# Designing a minibinder for an allophanate hydrolase C-terminal domain-containing protein

The target is an allophanate hydrolase C-terminal domain-containing protein from Streptomycetaceae.

Target sequence: MPRIFFNGQAMVGGPFHAKVADALIGPARTAPGYRFFSIDHSGGTDVCPGLLPDPTVDTAIEGELYDISLERLRDDVLPGEPRELELGVITLEDGSACFSMLLARGEAERGVHREITHHGGWRAYLATLGRTA

Starting binder: SKELAKIVEGKSDEEIAEEAKKLKEEKGYDSFNAEKYFELMNEMSDEEIEEFLDLLSLEFIEYVLKGMLDYAAENPEKIKENRRVLDLVAERL

Folding the sequences together gives this model.
């Protein structure tokens, strides 16, 4: 069963982690070639990240790997995901493939999401906002 | 769409390669990483692949199949080893 990469609110310390905590494998990082965005709902009080493959960049994004069944993904994770994300496949730093939520096609072109790639990960970005989760 | 599935269903690998090349001329560039989708899905059982596809919209499944056909156009020698996955994705349309 393929693993899933989480890069936001389901990670350790995040508000949705309890749903997946028993499945945590450990910290992970994407291969180079990923951009990272903050999706802002409710004027900045309800934010979540979006990961975007972009082969023209050399940046990699921090996250965590999980071993979760497709049934649990369907029932426990996907219903809570924002409409801006869709399930897809990424390359990890070690060259292997896994599932990940991705910024949906066309969302980056809308120009409405804050690019946060240079922070390298969600925890680092939240720290700039004075937040831990 | 069902038009895209017809390129695959009931066709030989050589027919798929030929039709995929025609399709590629029409599409323009695509940054979709079909190779990684094939790599991941080849590790999965048919039942696991069906479960994964059940989580996707038909629009996204069509996008995946377009990317796979683009990859097949550029790598026709790779169709044989990826045929099972290609068939399962096409059947969902």
């Amino acid at each position: 069963m393929p693993r899933i990469f989480f890069n936001g609110q389901a990670m350790v310390g995040g508000p949705f982690h309890a749903k997946v905590a028993d499945a945590l494998i450990g910290p992970a990082r994407t291969a180079p070639g990923y951009r990272f965005f903050s999706i802002d709902h409710s004027g900045g009080t309800d934010v979540c990240p979006g990961l975007l493959p972009d082969p023209t960049v050399d940046t990699a994004i921090e996250g965590e790997l999980y071993d979760i069944s497709l049934e649990r993904l369907r029932d426990d994770v996907l219903p809570g995901e924002p409409r801006e994300l869709e399930l897809g496949v990424i390359t990890l730093e070690d060259g292997s493939a896994c599932f990940s939520m991705l910024l949906a096609r066309g969302e980056a072109e809308r120009g409405v999401h804050r690019e946060i790639t240079h922070h390298g990960g969600w925890r680092a970005y939240l720290a700039t906002l004075g937040r831990t989760a | 769409s069902k038009e895209l599935a017809k390129i695959v269903e009931g066709k030989s690998d050589e027919e798929i390669a030929e039709e995929a090349k025609k399709l590629k001329e029409e599409k323009g560039y695509d940054s979709f990483n079909a190779e990684k989708y094939f790599e991941l899905m080849n590790e999965m059982s048919d039942e696991e692949i069906e479960e994964f596809l059940d989580l996707l919209s038909l629009e996204f499944i069509e996008y995946v199949l377009k990317g796979m056909l683009d990859y097949a156009a550029e790598n026709p020698e790779k169709i044989k080893e990826n045929r099972r996955v290609l068939d399962l994705v096409a059947e969902r349309l």

All structures and outcomes here come from a predictive model, and real binding may differ.

## The strand and its flanks

Do the mutations K36R, Y37H, L56Q and Y63F hurt or help binding relative to the parent, our best design so far? They are predicted to hurt badly, so the starting binder stays. The model cannot place this variant reliably. In the parent, Lys36 and Tyr37 hydrogen-bond to the target's backbone at Gly95 and Val89, while Leu56 and Tyr63 lean on its Leu87 and Arg105. Any of these could matter.

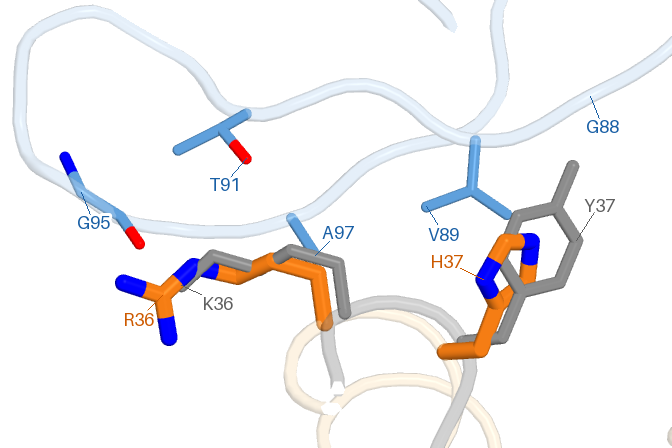
K36R and Y37H near target Val89, Thr91 and Gly95, with old side chains gray, new ones orange and target residues blue. These views use one predicted model apiece and draw its polar contacts as dashes; the text counts only contacts that most of the models share.

What happens to binding with M44I and E48N? It likely goes down, and we keep the parent. Binder Met44 covers target Pro2 and Phe99, whereas the shorter, branched isoleucine only grazes Phe99. Position 48 also loses its packing against target Met1. Thinner hydrophobic contact is a plausible cause.

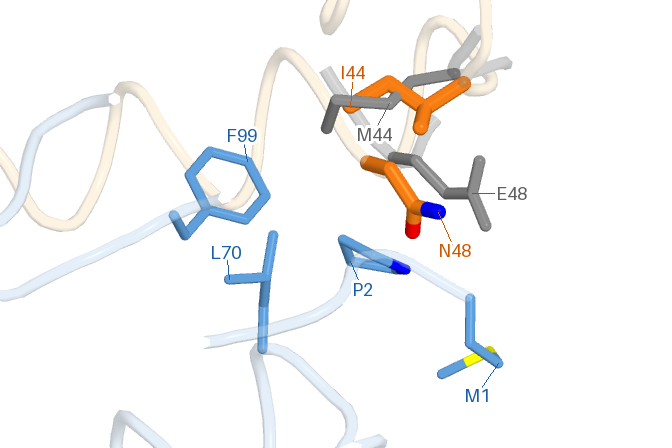
M44I and E48N beside target Met1, Pro2, Leu70 and Phe99.

Do S31A and K36A leave binding better or worse? Better, the model predicts, and this becomes the parent. Binder Ala31 still meets target Pro55. Ala36 gives up lysine's hydrogen bond, but binder Asn33 now bonds to target Thr91, and Glu39 rests on target Ala97. Removing a long side chain may let its neighbors settle against the strand.

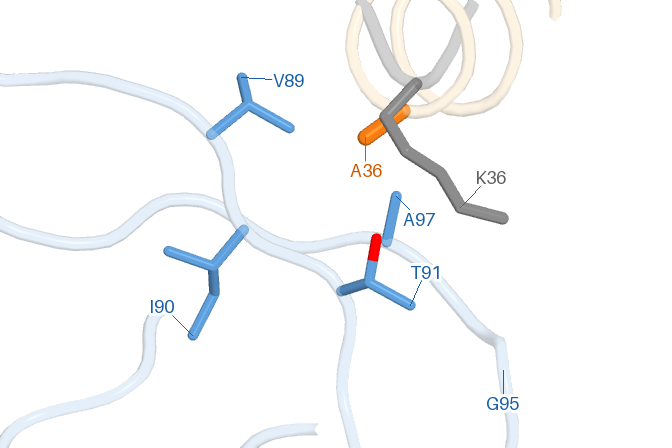
K36A facing target Val89, Ile90, Thr91, Gly95 and Ala97.

Is a colleague correct that Y29D, D30P, F60K and K66I weaken binding? No, predicted binding is stronger, and all four carry forward. On the binder's fifth helix, Phe60 merely lies against target Glu86, while Lys60 adds a salt bridge. Pro30 brushes target Pro55, and positions 29 and 66 make no lasting contact. The charge pairing is an appealing explanation, but this step cannot isolate it.

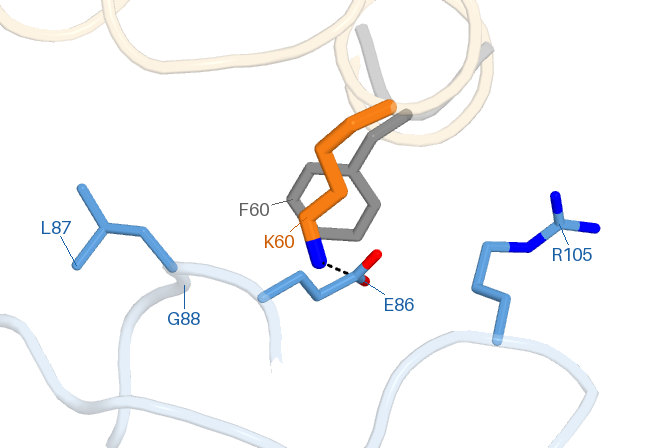
F60K near target Glu86 and Arg105.

## Polar edges and the leucine patch

Do A31L and K60I hurt or help? Neither, by prediction, so the parent stands. Binder Ile60 still lies against target Glu86 without the salt bridge, and Leu31 reaches target Asp54. Either the bridge is dispensable or new contacts compensate.

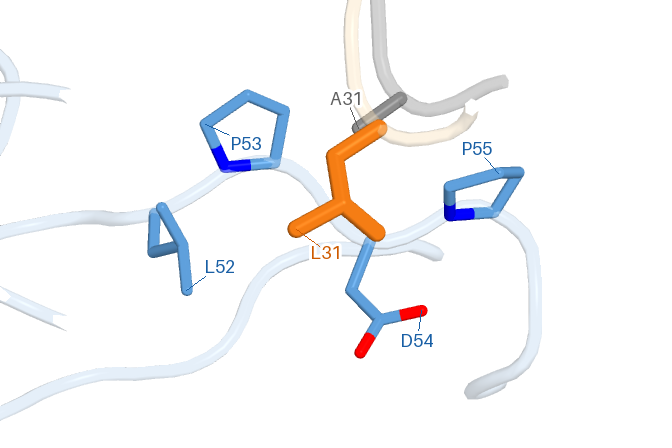
A31L beside target Pro53, Asp54 and Pro55.

What becomes of binding with E51V and F52M, on the binder's fourth helix? It likely stays put, as does the parent. Val51 keeps glutamate's contact with target Leu70. Phe52 spans target Leu70, Leu87 and Phe99, while methionine holds only Phe99, apparently enough here.

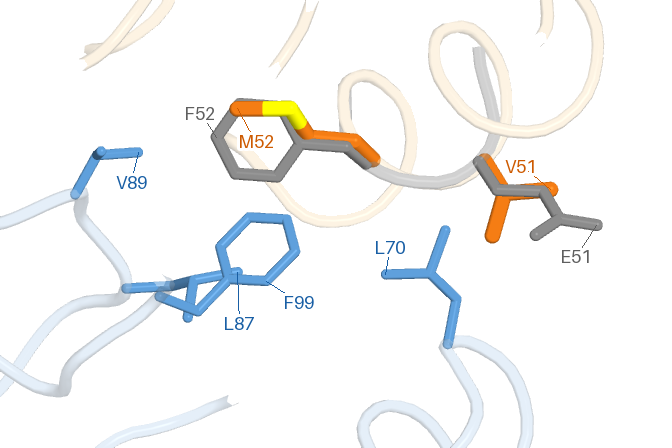
F52M and E51V near target Leu70, Leu87 and Phe99.

Is binding better or worse with A36G and L55I? It looks about equal in the model, and neither is kept. Binder Leu55 nestles among target Leu73, Arg74, Leu78 and Leu87, but isoleucine retains only Arg74. Gly36 touches less of the strand, and binder Tyr37 loses its hydrogen bond. A new bond from binder Asn33 to the backbone of target Val89 may offset this.

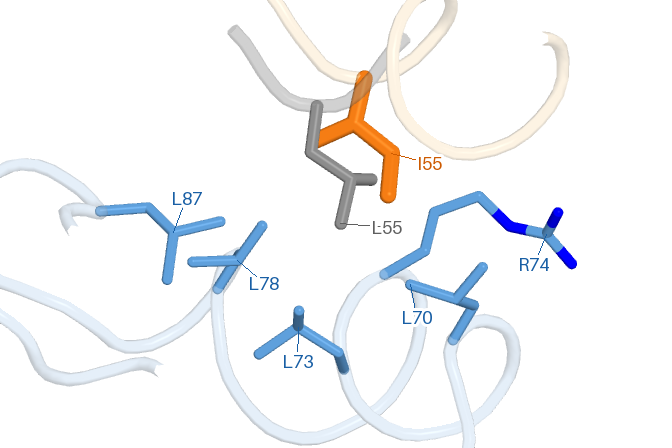
L55I beside target Leu73, Arg74, Leu78 and Leu87.

Is it true that E48R and K60E make a poorer binder? Yes, far poorer in prediction, and we discard them. The binder docks differently, with neither position holding the target. Glutamate at 60 would face target Glu86, so repulsion is a reasonable suspect, though Arg48 may contribute.

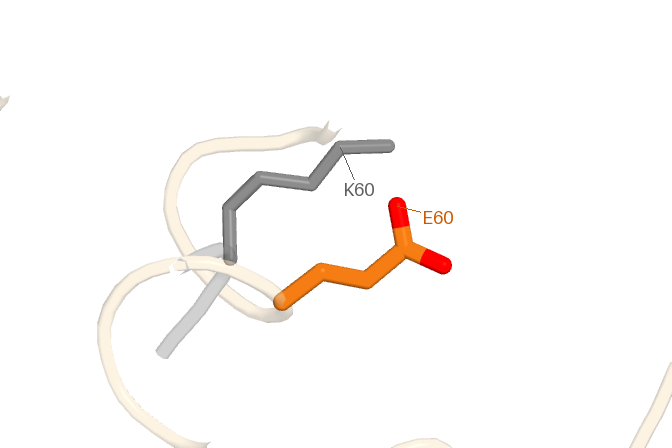
K60E with the old binder laid onto the new pose, where no target residue is near enough to draw.

Does pairing E39D with F52M hurt or help? Neither, the model suggests, and the parent remains. The shorter Asp39 only skims target Ala97, and Met52 again holds just target Phe99. Binder Leu40 and Met44 lose contacts too, so the contacts alone do not explain the tie.

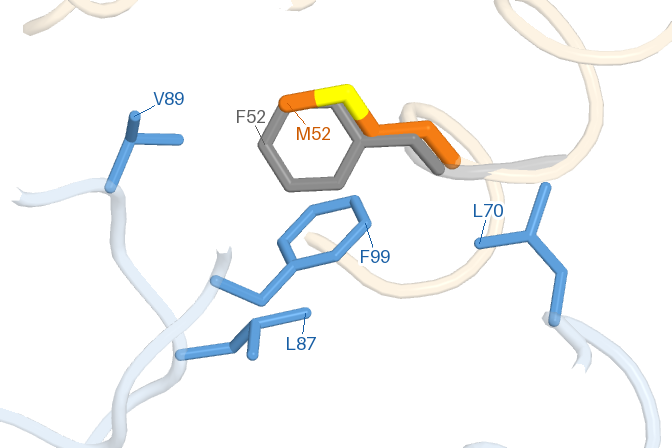
F52M near target Leu70, Leu87 and Phe99.

What happens with E48L, F52D, L55Y and Y63M? Binding likely falls sharply, and no dependable pose emerges, so all are dropped. Binder position 52 faces target leucines and Phe99, where burying aspartate's charge should be costly. Tyr55 may also crowd the patch, and the other two mutations could add to the damage.

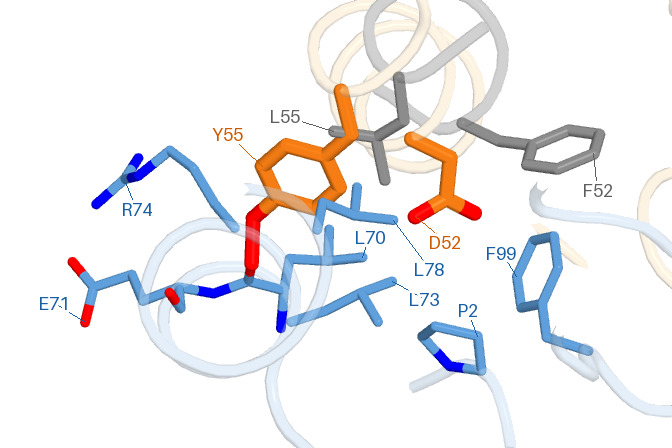
L55Y and F52D near target Leu70, Arg74, Leu78 and Phe99.

## The central sheet and neighboring helix

Do P30V, Y37L, E39R and E48K leave binding better or worse? Much worse, as modelled, so we keep the parent. Binder Leu37 touches target Val89 but loses tyrosine's contact with Gly88 and its backbone hydrogen bond. Binder Arg39 bonds to target Thr91 and Gly95, evidently without making up the loss. Glycine leaves a flat spot that a ring may cover best.

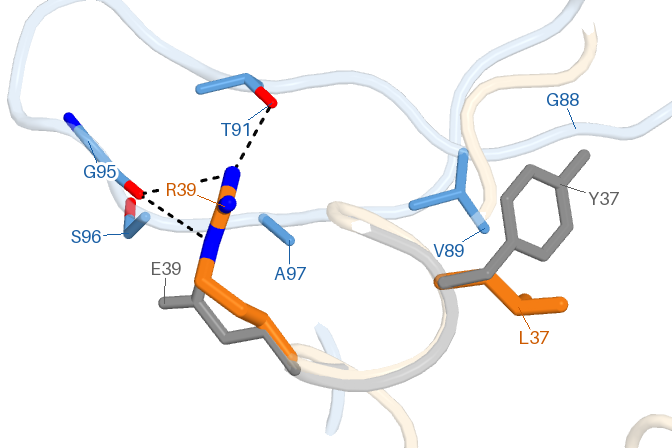
E39R and Y37L along target Gly88, Val89, Thr91 and Gly95.

Would you agree that E39V, E48Y, F52V and L55S weaken binding? The prediction agrees, by a wide margin, and none is kept. Binder Ser55 abandons the leucine patch, Val52 misses target Leu87, and Tyr37 loses its hydrogen bond. Although Tyr48 reaches target Pro2 and Leu70, shrinking two central hydrophobic side chains probably costs more.

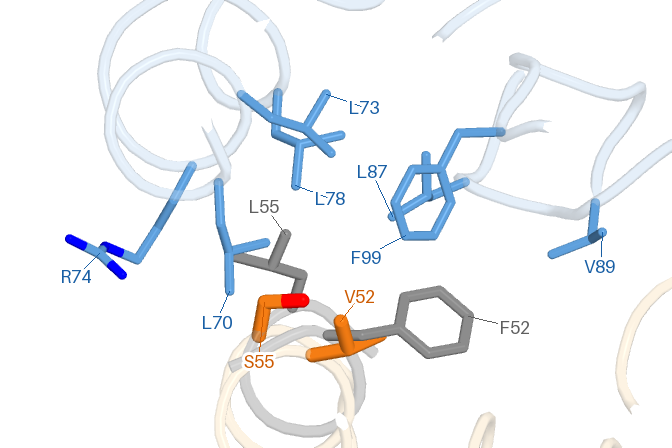
F52V and L55S facing target Leu73, Leu78, Leu87 and Phe99.

Do A36L and E48V hurt or help? They are expected to hurt, leaving the parent in place. Binder Leu36 presses on target Ile90 and Thr91, and the bond from binder Asn33 to Thr91 disappears. Val48, like glutamate, just brushes target Leu70. Bulk at 36 may hold the neighboring loop away.

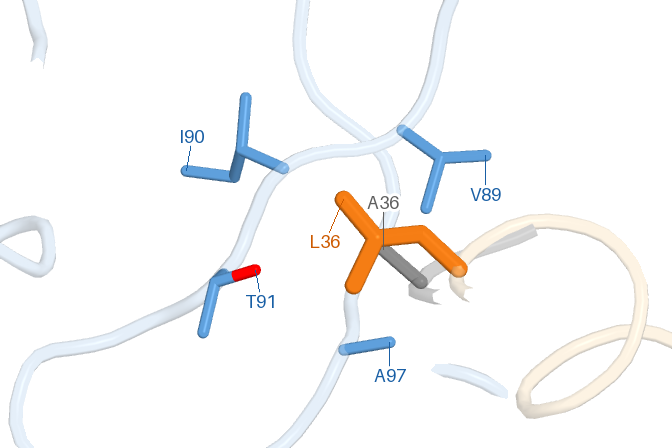
A36L against target Ile90 and Thr91.

Where does binding go with L40V, E51D, L55F and K60P? It likely stays level, so the parent continues. Binder Val40 keeps leucine's partners, target Pro2, Val89, Ala97, Cys98 and Phe99, and Phe55 still covers much of the leucine patch. Asp51 loosens its contact and Pro60 loses the salt bridge. Preserved hydrophobic packing may sustain the interface.

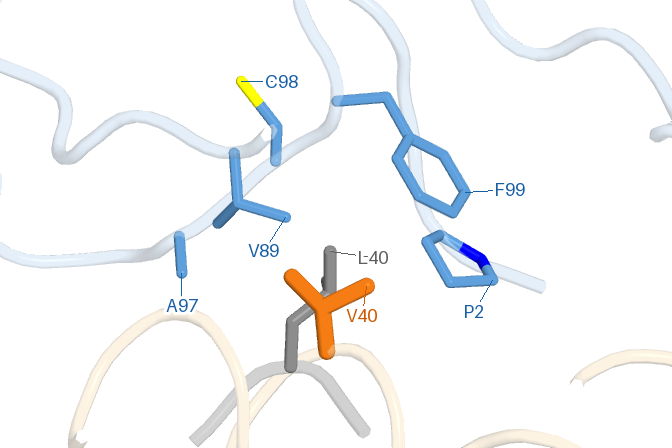
L40V among target Pro2, Val89, Ala97, Cys98 and Phe99.

Are E39R and E51K better or worse for binding? Neither, in the model, and we pass them over. Binder Arg39 stays on target Ala97 and bonds to the Gly95 backbone, while Lys51 trades target Leu70 for a salt bridge with Glu71. Such polar contacts may gain little because they compete with water.

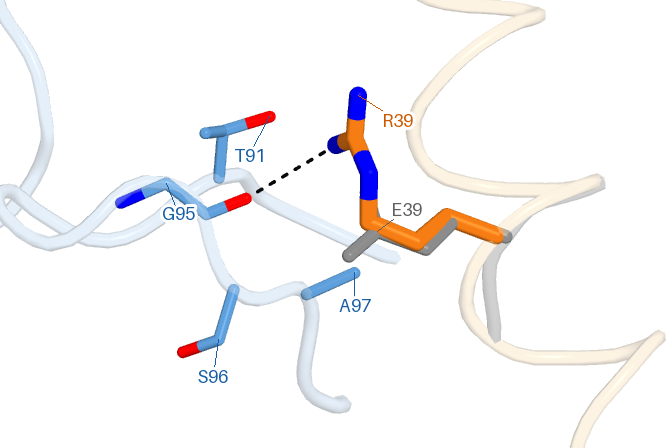
E39R near target Gly95, Ser96 and Ala97.

## The loop contacts and sheet edge

Is my colleague justified in expecting weaker binding from P30W and A36G? Yes, according to the prediction, and both are dropped. Binder Trp30 loses proline's light touch on target Pro55. With Gly36, binder Tyr37 again loses its hydrogen bond. That happened earlier without a net penalty, so losing the stiff proline may matter too.

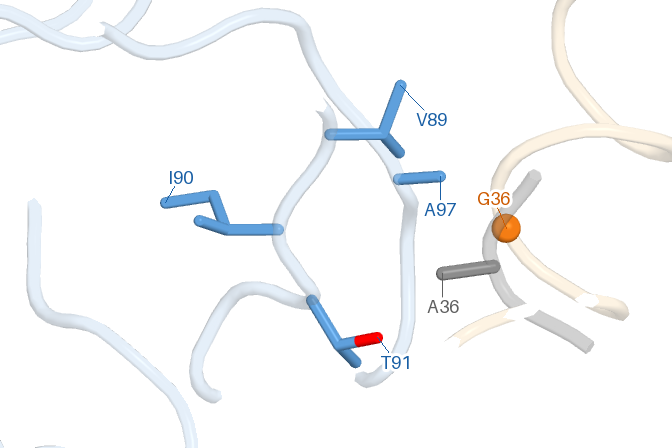
A36G beside target Val89, Ile90, Thr91 and Ala97.

Do N33A, Y37H, E39F and E48Q hurt or help? They hurt greatly in the model, so the parent survives. Binder Ala33 cannot bond to target Thr91, His37 loses target Gly88 and the Val89 hydrogen bond, and Phe39 leaves target Ala97. The grip seems to loosen all along the sheet.

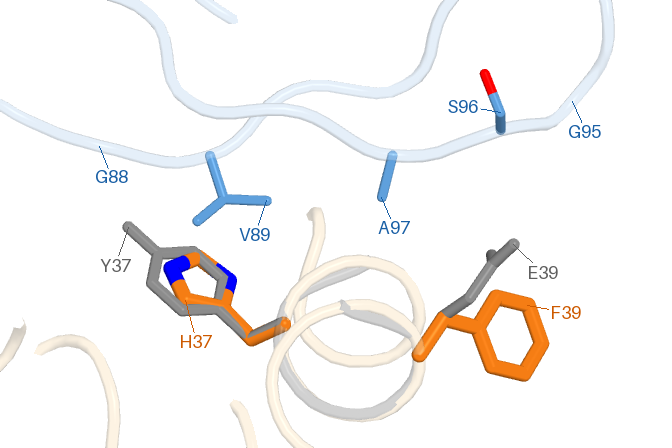
Y37H and E39F near target Gly88, Val89 and Ala97.

What happens with N33K, M44F, E77D and D87E? Binding likely goes up, giving a new parent. Binder Phe44 covers target Pro2 and Phe99 as methionine did, but with a broad, rigid ring. Lys33 trades the Thr91 bond for packing on target Pro55, and binder Phe32 gains target Pro53. Binder positions 77 and 87 stay off the interface. Better packing at either site could explain the gain.

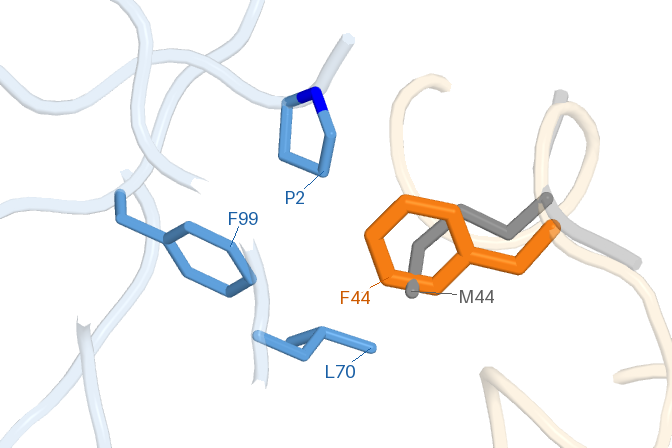
M44F near target Pro2, Leu70 and Phe99.

Do A31V and K33Y leave binding better or worse? Worse, the model predicts, and neither is kept. Binder Tyr33 bonds to the backbone of target Gly33 and Asp54 and packs widely around them. Yet Val31 touches less than alanine did, and binder Phe32 loses target Pro53. The new contacts may displace more useful ones.

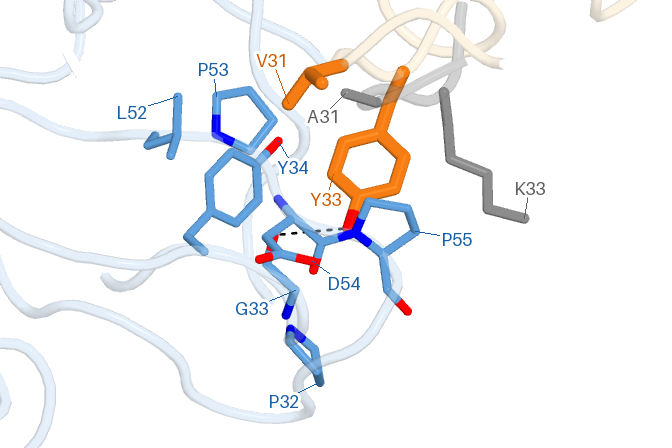
K33Y and A31V near target Gly33, Pro53, Asp54 and Pro55.

## What the target wants

The best design carries Y29D, D30P, S31A, N33K, K36A, M44F, F60K, K66I, E77D and D87E, and is predicted to bind far better than the starting binder.

Final binder: SKELAKIVEGKSDEEIAEEAKKLKEEKGDPAFKAEAYFELMNEFSDEEIEEFLDLLSLEKIEYVLIGMLDYAAENPDKIKENRRVLELVAERL

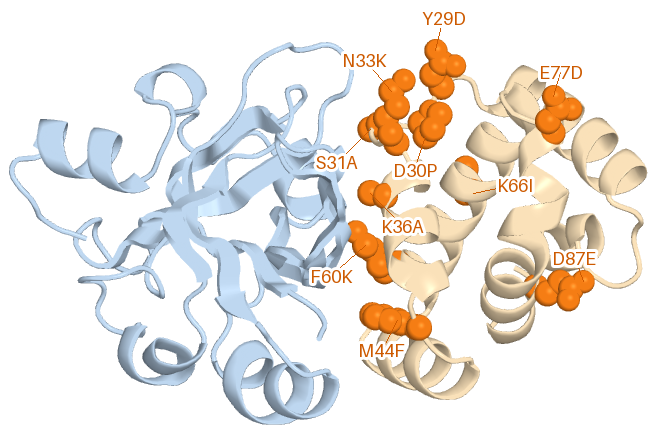
The final complex, with the target pale blue, the binder pale orange and changed side chains as orange spheres.

The predictions favor a hydrophobic center: binder Leu40 on target Val89 and Ala97 through Phe99, Phe44 on Pro2 and Phe99, Phe52 and Leu56 on Leu87, and Leu55 in the leucine patch. Valine at 40, methionine at 52, and isoleucine or phenylalanine at 55 appear tolerated. Tyrosine is favored at 37, covering target Gly88 and bonding to the Val89 backbone, with a small alanine beside it at 36.

At the rim, the model favors binder Phe32 and Lys33 on target Pro53 and Pro55, Tyr63 on Arg105, and Lys60 opposite Glu86, although that salt bridge seems optional.

The predictions discourage an acid at 60, small or charged residues at 52, serine at 55, and bulk at 36. Every variant replacing binder Tyr37 or Glu48 also fares worse. Since mutations always come in groups here, these preferences remain inferences.